An antibody Fv against a Bradyrhizobium DUF6894 domain-containing protein

The surface covered by the antibody lay where the strands of the target, a DUF6894 domain-containing protein from an unclassified Bradyrhizobium, met a helix and neighbouring loops. Hydrophobic side chains ran between strands and helix, bordered by charged residues. All structures and binding outcomes here were computed from modelled interfaces, and none was measured.

The target sequence was: MPRYSFHLNRNDKAALDIAGLTFLDHQAAWEEATMACGEMIRTIDGHLQPGAGWRMEVTDEAGKLIYRLRFIAESFE

The starting antibody was: VH: EVKLLESGPGLVAPSESLSITCTISGFSHRLYGASWIRQPPGKGLEWLGVIWAEDKTNFNSLFKSRLSITRDNSKSQVFLEMDSLQTDDTAMYYCAKHLFNKIMQYWGQGTSVTVSS VL: EIVMTQSPKFMSTSIGDRVNITCKATQNVEEFVTWYQQKPGQSPQALIFLADERFTGVPARFTGSGSGTDFTLTINNVKSEDLADYFCLQDYNGIGTFGSGTKLEIK

Co-folded model of the target and the binder:
Amino acid sequence: MPRYSFHLNRNDKAALDIAGLTFLDHQAAWEEATMACGEMIRTIDGHLQPGAGWRMEVTDEAGKLIYRLRFIAESFE
Amino acid sequence: EVKLLESGPGLVAPSESLSITCTISGFSHRLYGASWIRQPPGKGLEWLGVIWAEDKTNFNSLFKSRLSITRDNSKSQVFLEMDSLQTDDTAMYYCAKHLFNKIMQYWGQGTSVTVSS
Amino acid sequence: EIVMTQSPKFMSTSIGDRVNITCKATQNVEEFVTWYQQKPGQSPQALIFLADERFTGVPARFTGSGSGTDFTLTINNVKSEDLADYFCLQDYNGIGTFGSGTKLEIK
């Protein structure tokens, strides 16, 4: 079964990584990343504030980016 | 709501082994690590070890020869095994769920372990 | 081996005061420091992660700062419910190390 890596970071801060987990396919890895992002959004305070952004990226074993989810807050006057 | 609950034996005789189960609920994914921490009475926090999302482990070098950490993702449980307990292993034992592989965010209420003959 | 030197060990303060608690790491841990509050008889509760990010539900009077080796937890406008022990943690290299703790008492 294919292996995937998961990268979570805020803009310029160091990434938090989980490497080399086995999933049935791209779809299964994407679903897992999406569920983890839901928990993350509930956890972070002030990063739903304008100007900050977080992203989750999923890469395959070759390091190719296959999935990205971003949380961005913007303010307008 | 993420919740952690430790379940352990309470009392252990010297030289015996300790087994504690941490049951984690309130989420539906496996992209997280879990750590074990203890706090002897009236003292600070001692990190014991971690099992990462990749199922790899790392241990505090002072305890490495006596510790085993495993988990069962289908039940969202993490297990601590510690061998050859002595009276100075008496402490509150906590499990903690990481945000990803770092940052111990959610802690259980702890389980008290007393090592006494 | 990364050691976290936390100070002060004890602090007695008044409601409304500003309190600073520091942790110094023996080597660069980037921003991988987390701050915890432990109220009497309770398990630790997470306050600040990545040196300066508040967890959801943590009052804005708690702030964190620093990177590299020097880290500070600041409590502005101290309240009676802030009576607790406070701990820093580094987890930069997959090995966690706690500071020794700071007991905060309210006069």

Antibody residues carry the prefix H: or L: for the heavy or light chain and are numbered sequentially along each; target residues have no prefix. In the starting model, the first heavy-chain loop lay against the helix from Glu32 to Glu39, the second touched Ile18, and the third reached between strands and helix. The light chain met the edges near Lys13 and Thr43. Each step was made on the parent sequence, the best design up to that point.

The first step put valine in place of H:Leu31, tryptophan in place of H:Phe100 and lysine in place of L:Leu50, and predicted binding was far weaker. H:Leu31 had rested against Phe6, Ile18, Glu32 and Ala36, H:Phe100 had sat among Phe6, Leu8, Leu16, Asp17, Ile18 and Met56, and the L:Leu50 backbone had hydrogen-bonded to Lys13. The variant could not be placed reliably, so a poorer hydrophobic fit was only an inference.

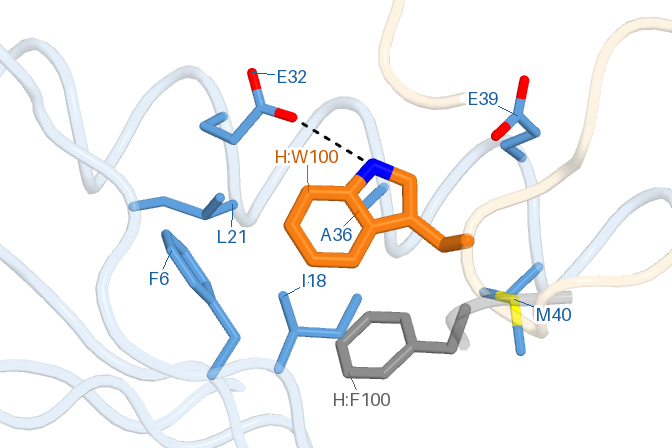
Tryptophan in place of H:Phe100 near Phe6, Ile18 and Met40, with the old side chain gray, the new one orange and target residues blue. Each close-up shows one of several predicted models, with close polar atoms joined by dashes; the description keeps to bonds found in a majority of the models.

A variant with serine in place of H:Leu31, glutamate in place of H:Leu99, asparagine in place of H:Phe100 and serine in place of L:Thr56 was predicted to fall far short of the parent sequence. H:Leu99 had touched Met40 and Thr43, while L:Thr56 had hydrogen-bonded to the backbone from Arg42 to Ile44. No dependable structure emerged, but polar groups are costly to bury and probably suited the hydrophobic surface poorly.

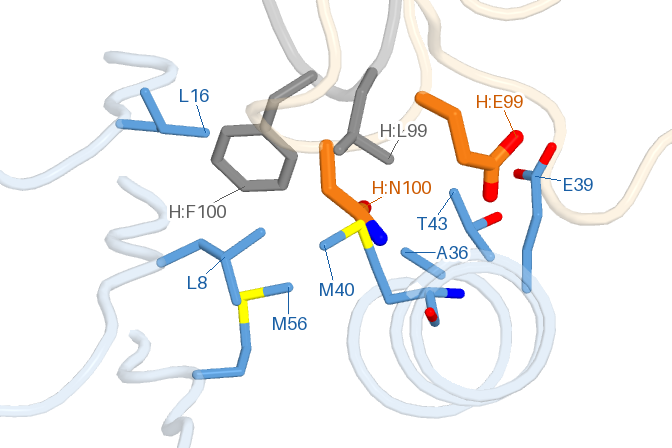
Asparagine in place of H:Phe100 and glutamate in place of H:Leu99, laid onto the parent's pose near Leu8, Leu16 and Met40.

Relative to the parent sequence, arginine in place of H:His29, lysine in place of H:Arg30 and phenylalanine in place of H:Leu99 brought a gain in predicted affinity. Where histidine had hydrogen-bonded to Glu39, arginine formed salt bridges with both Glu32 and Glu39. Lysine kept the bond to the Thr22 backbone, and phenylalanine lay against Leu16, Glu39 and Met40. Charge pairing and a larger hydrophobic face may have outweighed packing lost by H:Leu31. All three mutations were carried forward.

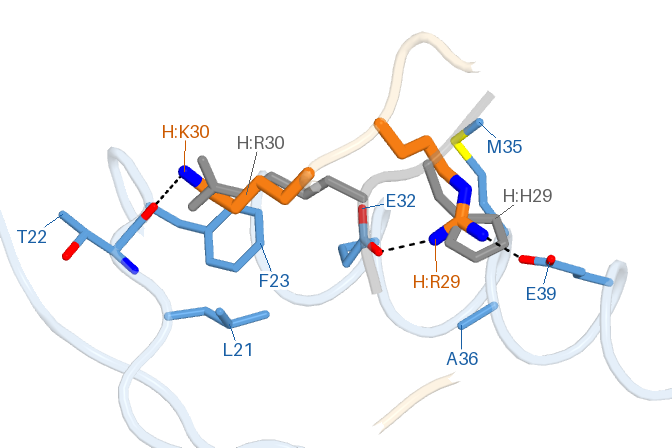
Arginine in place of H:His29 and lysine in place of H:Arg30, with Thr22, Phe23, Glu32 and Glu39.

With serine in place of H:Trp52, glycine in place of L:Leu50, leucine in place of L:Asp52 and asparagine in place of L:Arg54, modelled binding was stronger. The tryptophan had only grazed Ile18, but the light chain gave up contacts with Arg10, Ala15 and Trp54, including a salt bridge to Arg10, and a hydrogen bond to His47. The new residues made little or no contact. The antibody shifted, however, and H:Ser28 and the backbones of H:Arg29 and H:Lys30 gained hydrogen bonds to Glu32, which may explain the improvement. This variant became the parent sequence.

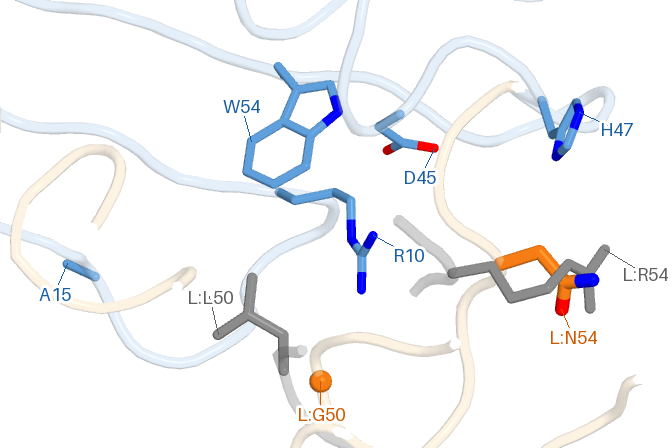
Glycine in place of L:Leu50 and asparagine in place of L:Arg54, with Arg10, His47 and Trp54.

The antibody carrying asparagine in place of H:Phe27 and phenylalanine in place of H:Ala53 greatly underperformed the parent sequence in predicted binding. H:Phe27 had leaned on Glu39, and H:Ala53 on Ile18. Removing a ring from the helix or crowding one against the strand could have been responsible, although the new complex was too uncertain to tell.

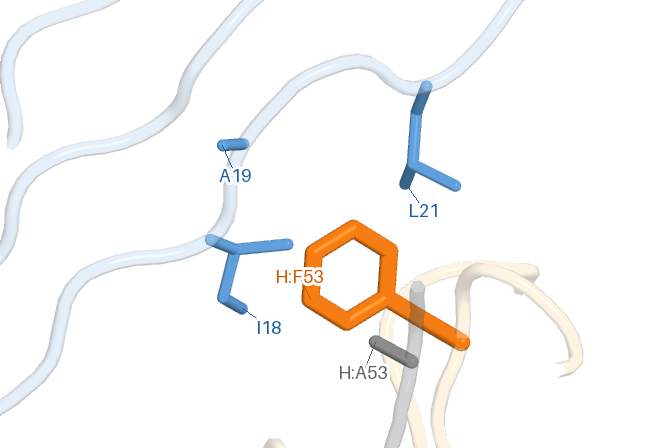
Phenylalanine in place of H:Ala53, beside Ile18, Ala19 and Leu21.

Compared with the parent sequence, tyrosine in place of H:Phe27 and methionine in place of H:Leu31 gave a loss of computed affinity. Tyrosine added a hydrogen bond to Glu39, and methionine kept the leucine's partners while also reaching Leu21. These local gains did not explain the result, but H:Ser28 and H:Arg29 lost their hydrogen bonds to Glu32, suggesting that the loop sat less well.

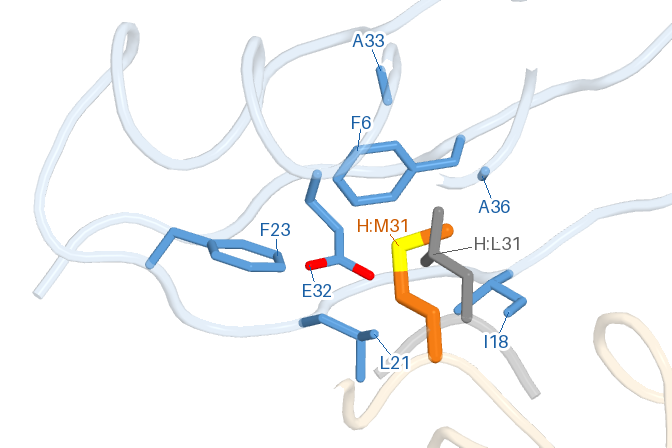
Methionine in place of H:Leu31, among Phe6, Ile18, Leu21 and Glu32.

After a step placing phenylalanine in place of H:Leu31, glutamate in place of H:Lys56 and aspartate in place of L:Glu53, predicted binding was weaker. The ring lay against Leu21 and Phe23, leaving the leucine's partners Phe6 and Ile18, and neighbouring residues lost hydrogen bonds to Glu32 and Thr22. Position H:56 remained out of steady contact, and aspartate preserved the salt bridges to Arg10 and Lys13, so the ring seemed the likeliest cause.

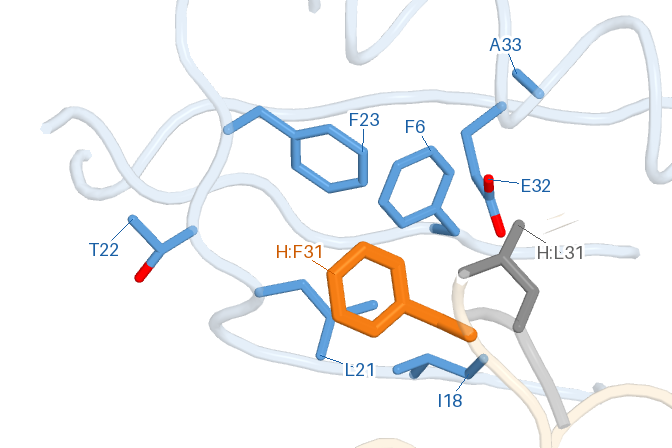
Phenylalanine in place of H:Leu31, with Phe6, Ile18, Leu21 and Phe23.

A design with valine in place of H:Glu54, tyrosine in place of H:Lys97 and glutamine in place of H:Tyr106 was expected to bind far less well than the parent sequence. The original residues had supplied, respectively, a hydrogen bond to the Ala19 backbone, a salt bridge to Glu39 and packing against Thr43. The new arrangement was unresolved, but the valine side chain cannot hydrogen-bond and tyrosine lacks the lysine's charge.

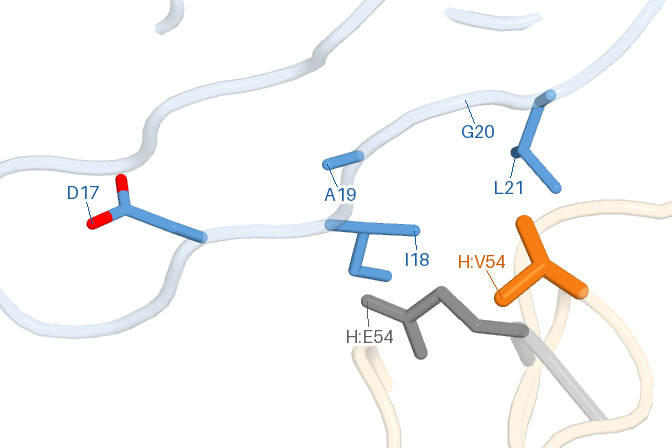
Valine in place of H:Glu54, beside Ile18 and Ala19.

Against the parent sequence, restoring histidine in place of H:Arg29, leucine in place of H:Phe99 and aspartate in place of L:Leu52 left predicted affinity about the same. Histidine regained its bond to Glu39, leucine covered Leu8, Met40 and Ile44 as the ring had, and aspartate paired with Lys13, while hydrogen bonds to Glu32 and Thr22 were lost elsewhere. The exchanges apparently balanced, and the parent sequence was retained.

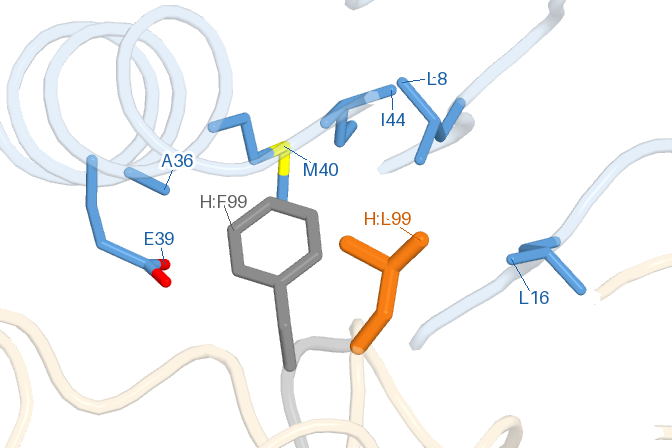
Leucine in place of H:Phe99, among Leu8, Leu16, Met40 and Ile44.

With leucine in place of H:Lys97, valine in place of H:Phe100, glycine in place of H:Asn101 and glycine in place of L:Asn54, computed binding was far weaker. H:Asn101 had touched Ile18, whereas L:Asn54 had scarcely met the target. No trustworthy pose was obtained, but removing the charge facing Glu39 while shrinking the side chain among Phe6, Leu8 and Met56 plausibly undermined the third heavy-chain loop.

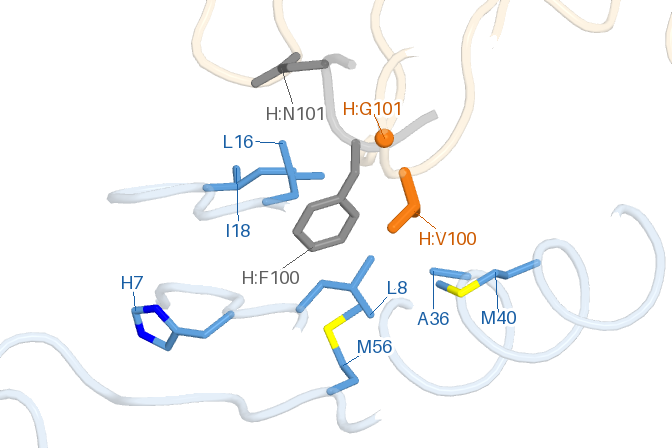
Valine in place of H:Phe100 and glycine in place of H:Asn101, with Leu8, Ile18 and Met56.

The variant bearing phenylalanine in place of H:Lys102 and histidine in place of L:Phe55 trailed far behind the parent sequence in predicted binding. The new phenylalanine touched Leu16, as lysine had. Histidine, however, only brushed Thr43 and Asp45, whereas L:Phe55 had covered Ile44, and H:Phe99 also lost contact with that residue. Uncovering Ile44 may have been costly, although the lost lysine charge could also have mattered.

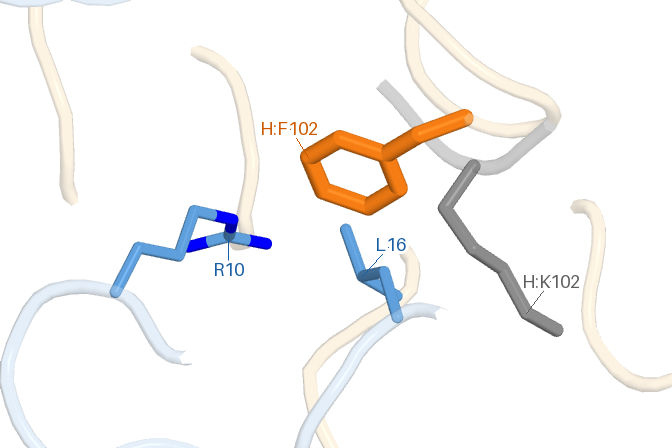
Phenylalanine in place of H:Lys102, near Arg10 and Leu16.

Relative to the parent sequence, aspartate in place of H:Lys30, aspartate in place of H:Glu54, leucine in place of L:Phe49 and serine in place of L:Thr56 produced a large loss of modelled affinity. The heavy-chain residues had bonded to the backbone at Thr22 and Ala19, L:Phe49 had touched Ile44, and L:Thr56 had fitted against the end of the helix. The variant's contacts were uncertain, but its smaller side chains may have fallen short, and H:Asp30 may have repelled Glu32.

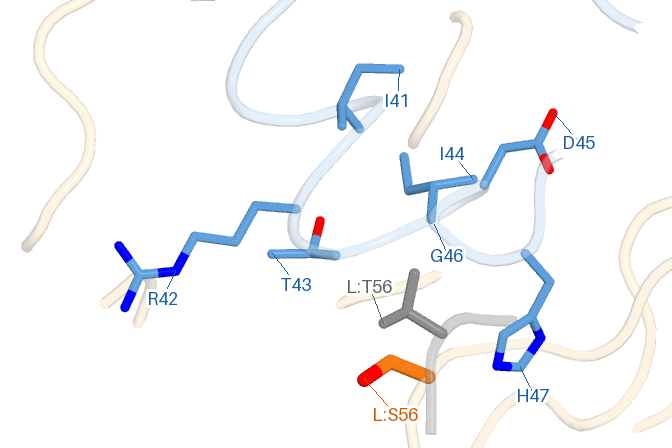
Serine in place of L:Thr56, laid onto the parent's pose beside Arg42, Thr43, Ile44 and Gly46.

Predicted binding with glycine in place of H:Asp55 and asparagine in place of L:Asp91 was stronger. Neither position touched the target steadily before or after, and new packing of H:Ser28 against Met35 offered little explanation. Removing two negative charges may have eased the approach to a surface bearing several acidic residues. Both mutations entered the parent sequence.

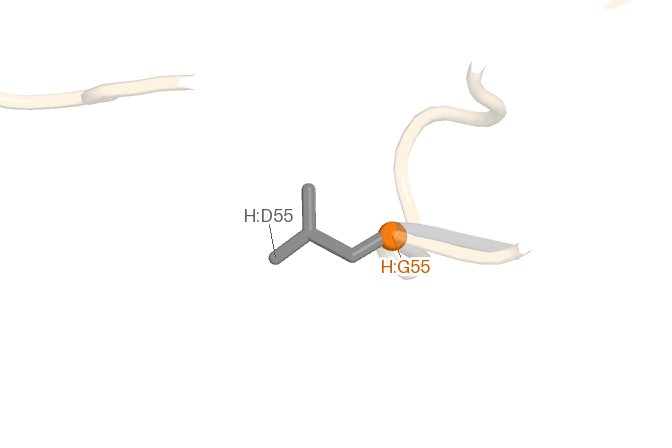
Glycine in place of H:Asp55, with no target residue close enough to be drawn.

An antibody with aspartate in place of H:Ser28, tyrosine in place of H:Leu31, methionine in place of H:Phe100 and glutamine in place of L:Asn54 was predicted to perform far below the parent sequence. H:Ser28 had hydrogen-bonded to Glu32, where aspartate would bring like charges together, and both residues lying against Phe6 changed shape. Without a reliable model, either explanation remained tentative.

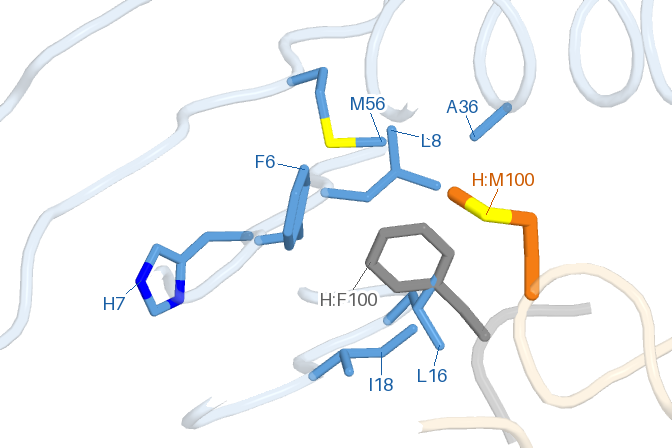
Methionine in place of H:Phe100, among Phe6, Leu8, Leu16 and Met56.

Compared with the parent sequence, lysine in place of H:Ser28 and histidine in place of H:Lys30 lowered predicted affinity. Despite its complementary charge, lysine hardly reached Glu32, to which serine had bonded while resting against Met35 and Ala36. Histidine gained a hydrogen bond to Glu32 but lost the one to Thr22, and H:Phe27 left Gly38, Arg42 and Thr43. Close fit along the helix seemed to matter more than charge at H:28.

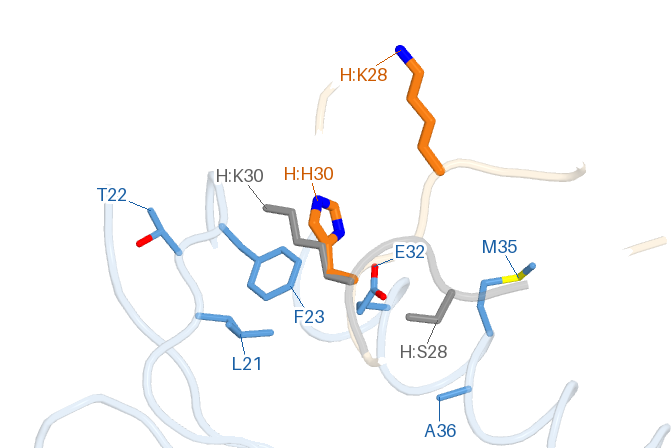
Histidine in place of H:Lys30 and lysine in place of H:Ser28, with Thr22, Glu32 and Met35.

With arginine in place of H:Phe27, glutamine in place of H:Arg29, leucine in place of H:Tyr106 and threonine in place of L:Phe49, modelled binding was far weaker. The new arginine touched only Met35, whereas the ring had spanned Gly38 to Thr43, and glutamine lost the backbone bond to Glu32. Leucine kept neither the tyrosine's hydrogen bond nor its packing at Thr43, and threonine merely grazed Ile44. Together, the three lost rings had probably provided much of the hold on the helix.

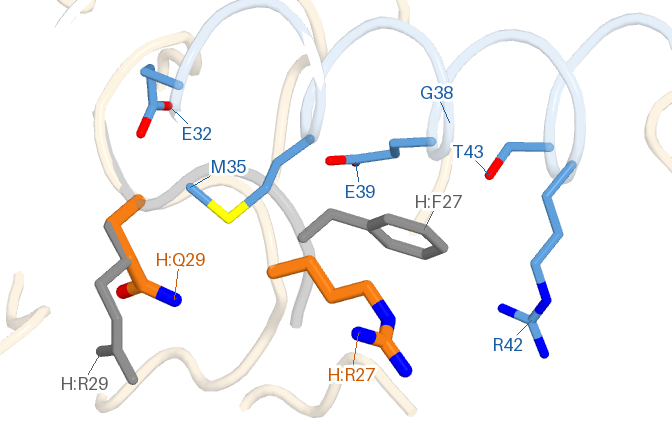
Arginine in place of H:Phe27 and glutamine in place of H:Arg29, with Glu32, Met35, Glu39 and Thr43.

The design carrying tyrosine in place of H:Leu31, leucine in place of H:Glu54, tyrosine in place of H:Lys102 and asparagine in place of H:Gln105 fell far short of the parent sequence in computed binding. The original residues had packed against Phe6, Ile18 and Leu16 and hydrogen-bonded to Ala19 and Thr43. Crowding by the tyrosines and loss of those bonds were possible causes, though no credible complex was available to check them.

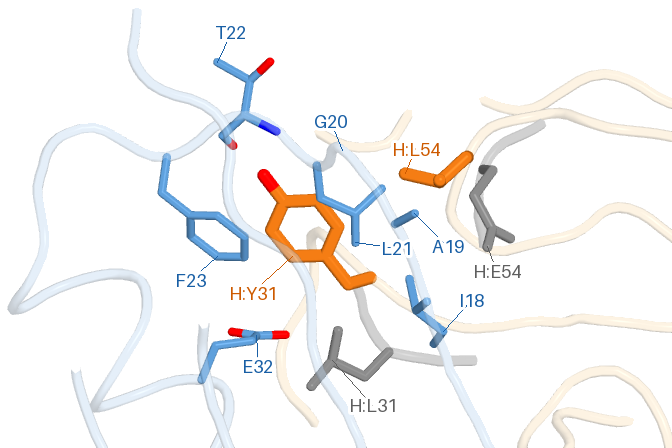
Tyrosine in place of H:Leu31 and leucine in place of H:Glu54, laid onto the parent's pose near Ile18, Ala19 and Glu32.

The best design combined the mutations of the third, fourth and thirteenth steps: H:Arg29, H:Lys30, H:Ser52, H:Gly55, H:Phe99, L:Gly50, L:Leu52, L:Asn54 and L:Asn91. Its interface was modelled with confidence, and it was predicted to bind far better than the starting antibody.

Its sequence was: VH: EVKLLESGPGLVAPSESLSITCTISGFSRKLYGASWIRQPPGKGLEWLGVISAEGKTNFNSLFKSRLSITRDNSKSQVFLEMDSLQTDDTAMYYCAKHFFNKIMQYWGQGTSVTVSS VL: EIVMTQSPKFMSTSIGDRVNITCKATQNVEEFVTWYQQKPGQSPQALIFGALENFTGVPARFTGSGSGTDFTLTINNVKSEDLADYFCLQNYNGIGTFGSGTKLEIK

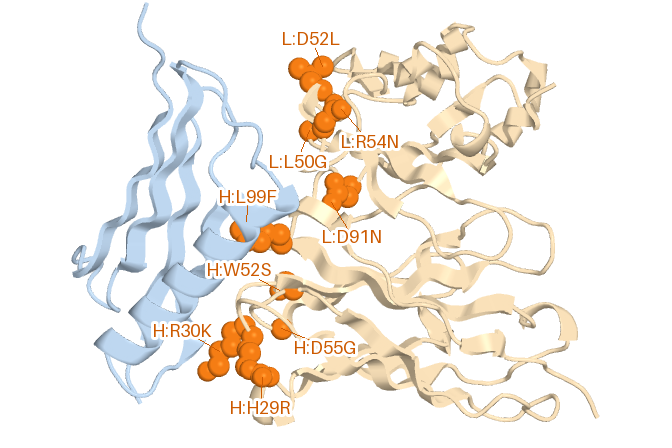
The whole final complex, with the target pale blue, the antibody pale orange and side chains that differ from the start as orange spheres.

Overall, the predictions favoured a closely fitted hydrophobic centre, with leucine at H:31 and phenylalanine at H:100 against Phe6 and Ile18, and phenylalanine or leucine at H:99 against Met40. Along the helix they favoured aromatic residues at H:27, H:106, L:49 and L:55. The preferred polar contacts were a small hydrogen-bonding side chain at H:28 for Glu32, lysine at H:97 for Glu39, and H:Lys30, H:Glu54, H:Gln105 and L:Thr56 for exposed target backbone. Designs fared worse when they resized H:31 or H:100, made the centre polar, stripped rings from the helix or set acidic residues beside Glu32, whereas two of the three gains came from changes at or beyond the rim of the interface. Because every step combined mutations, these preferences for individual positions remained inferences.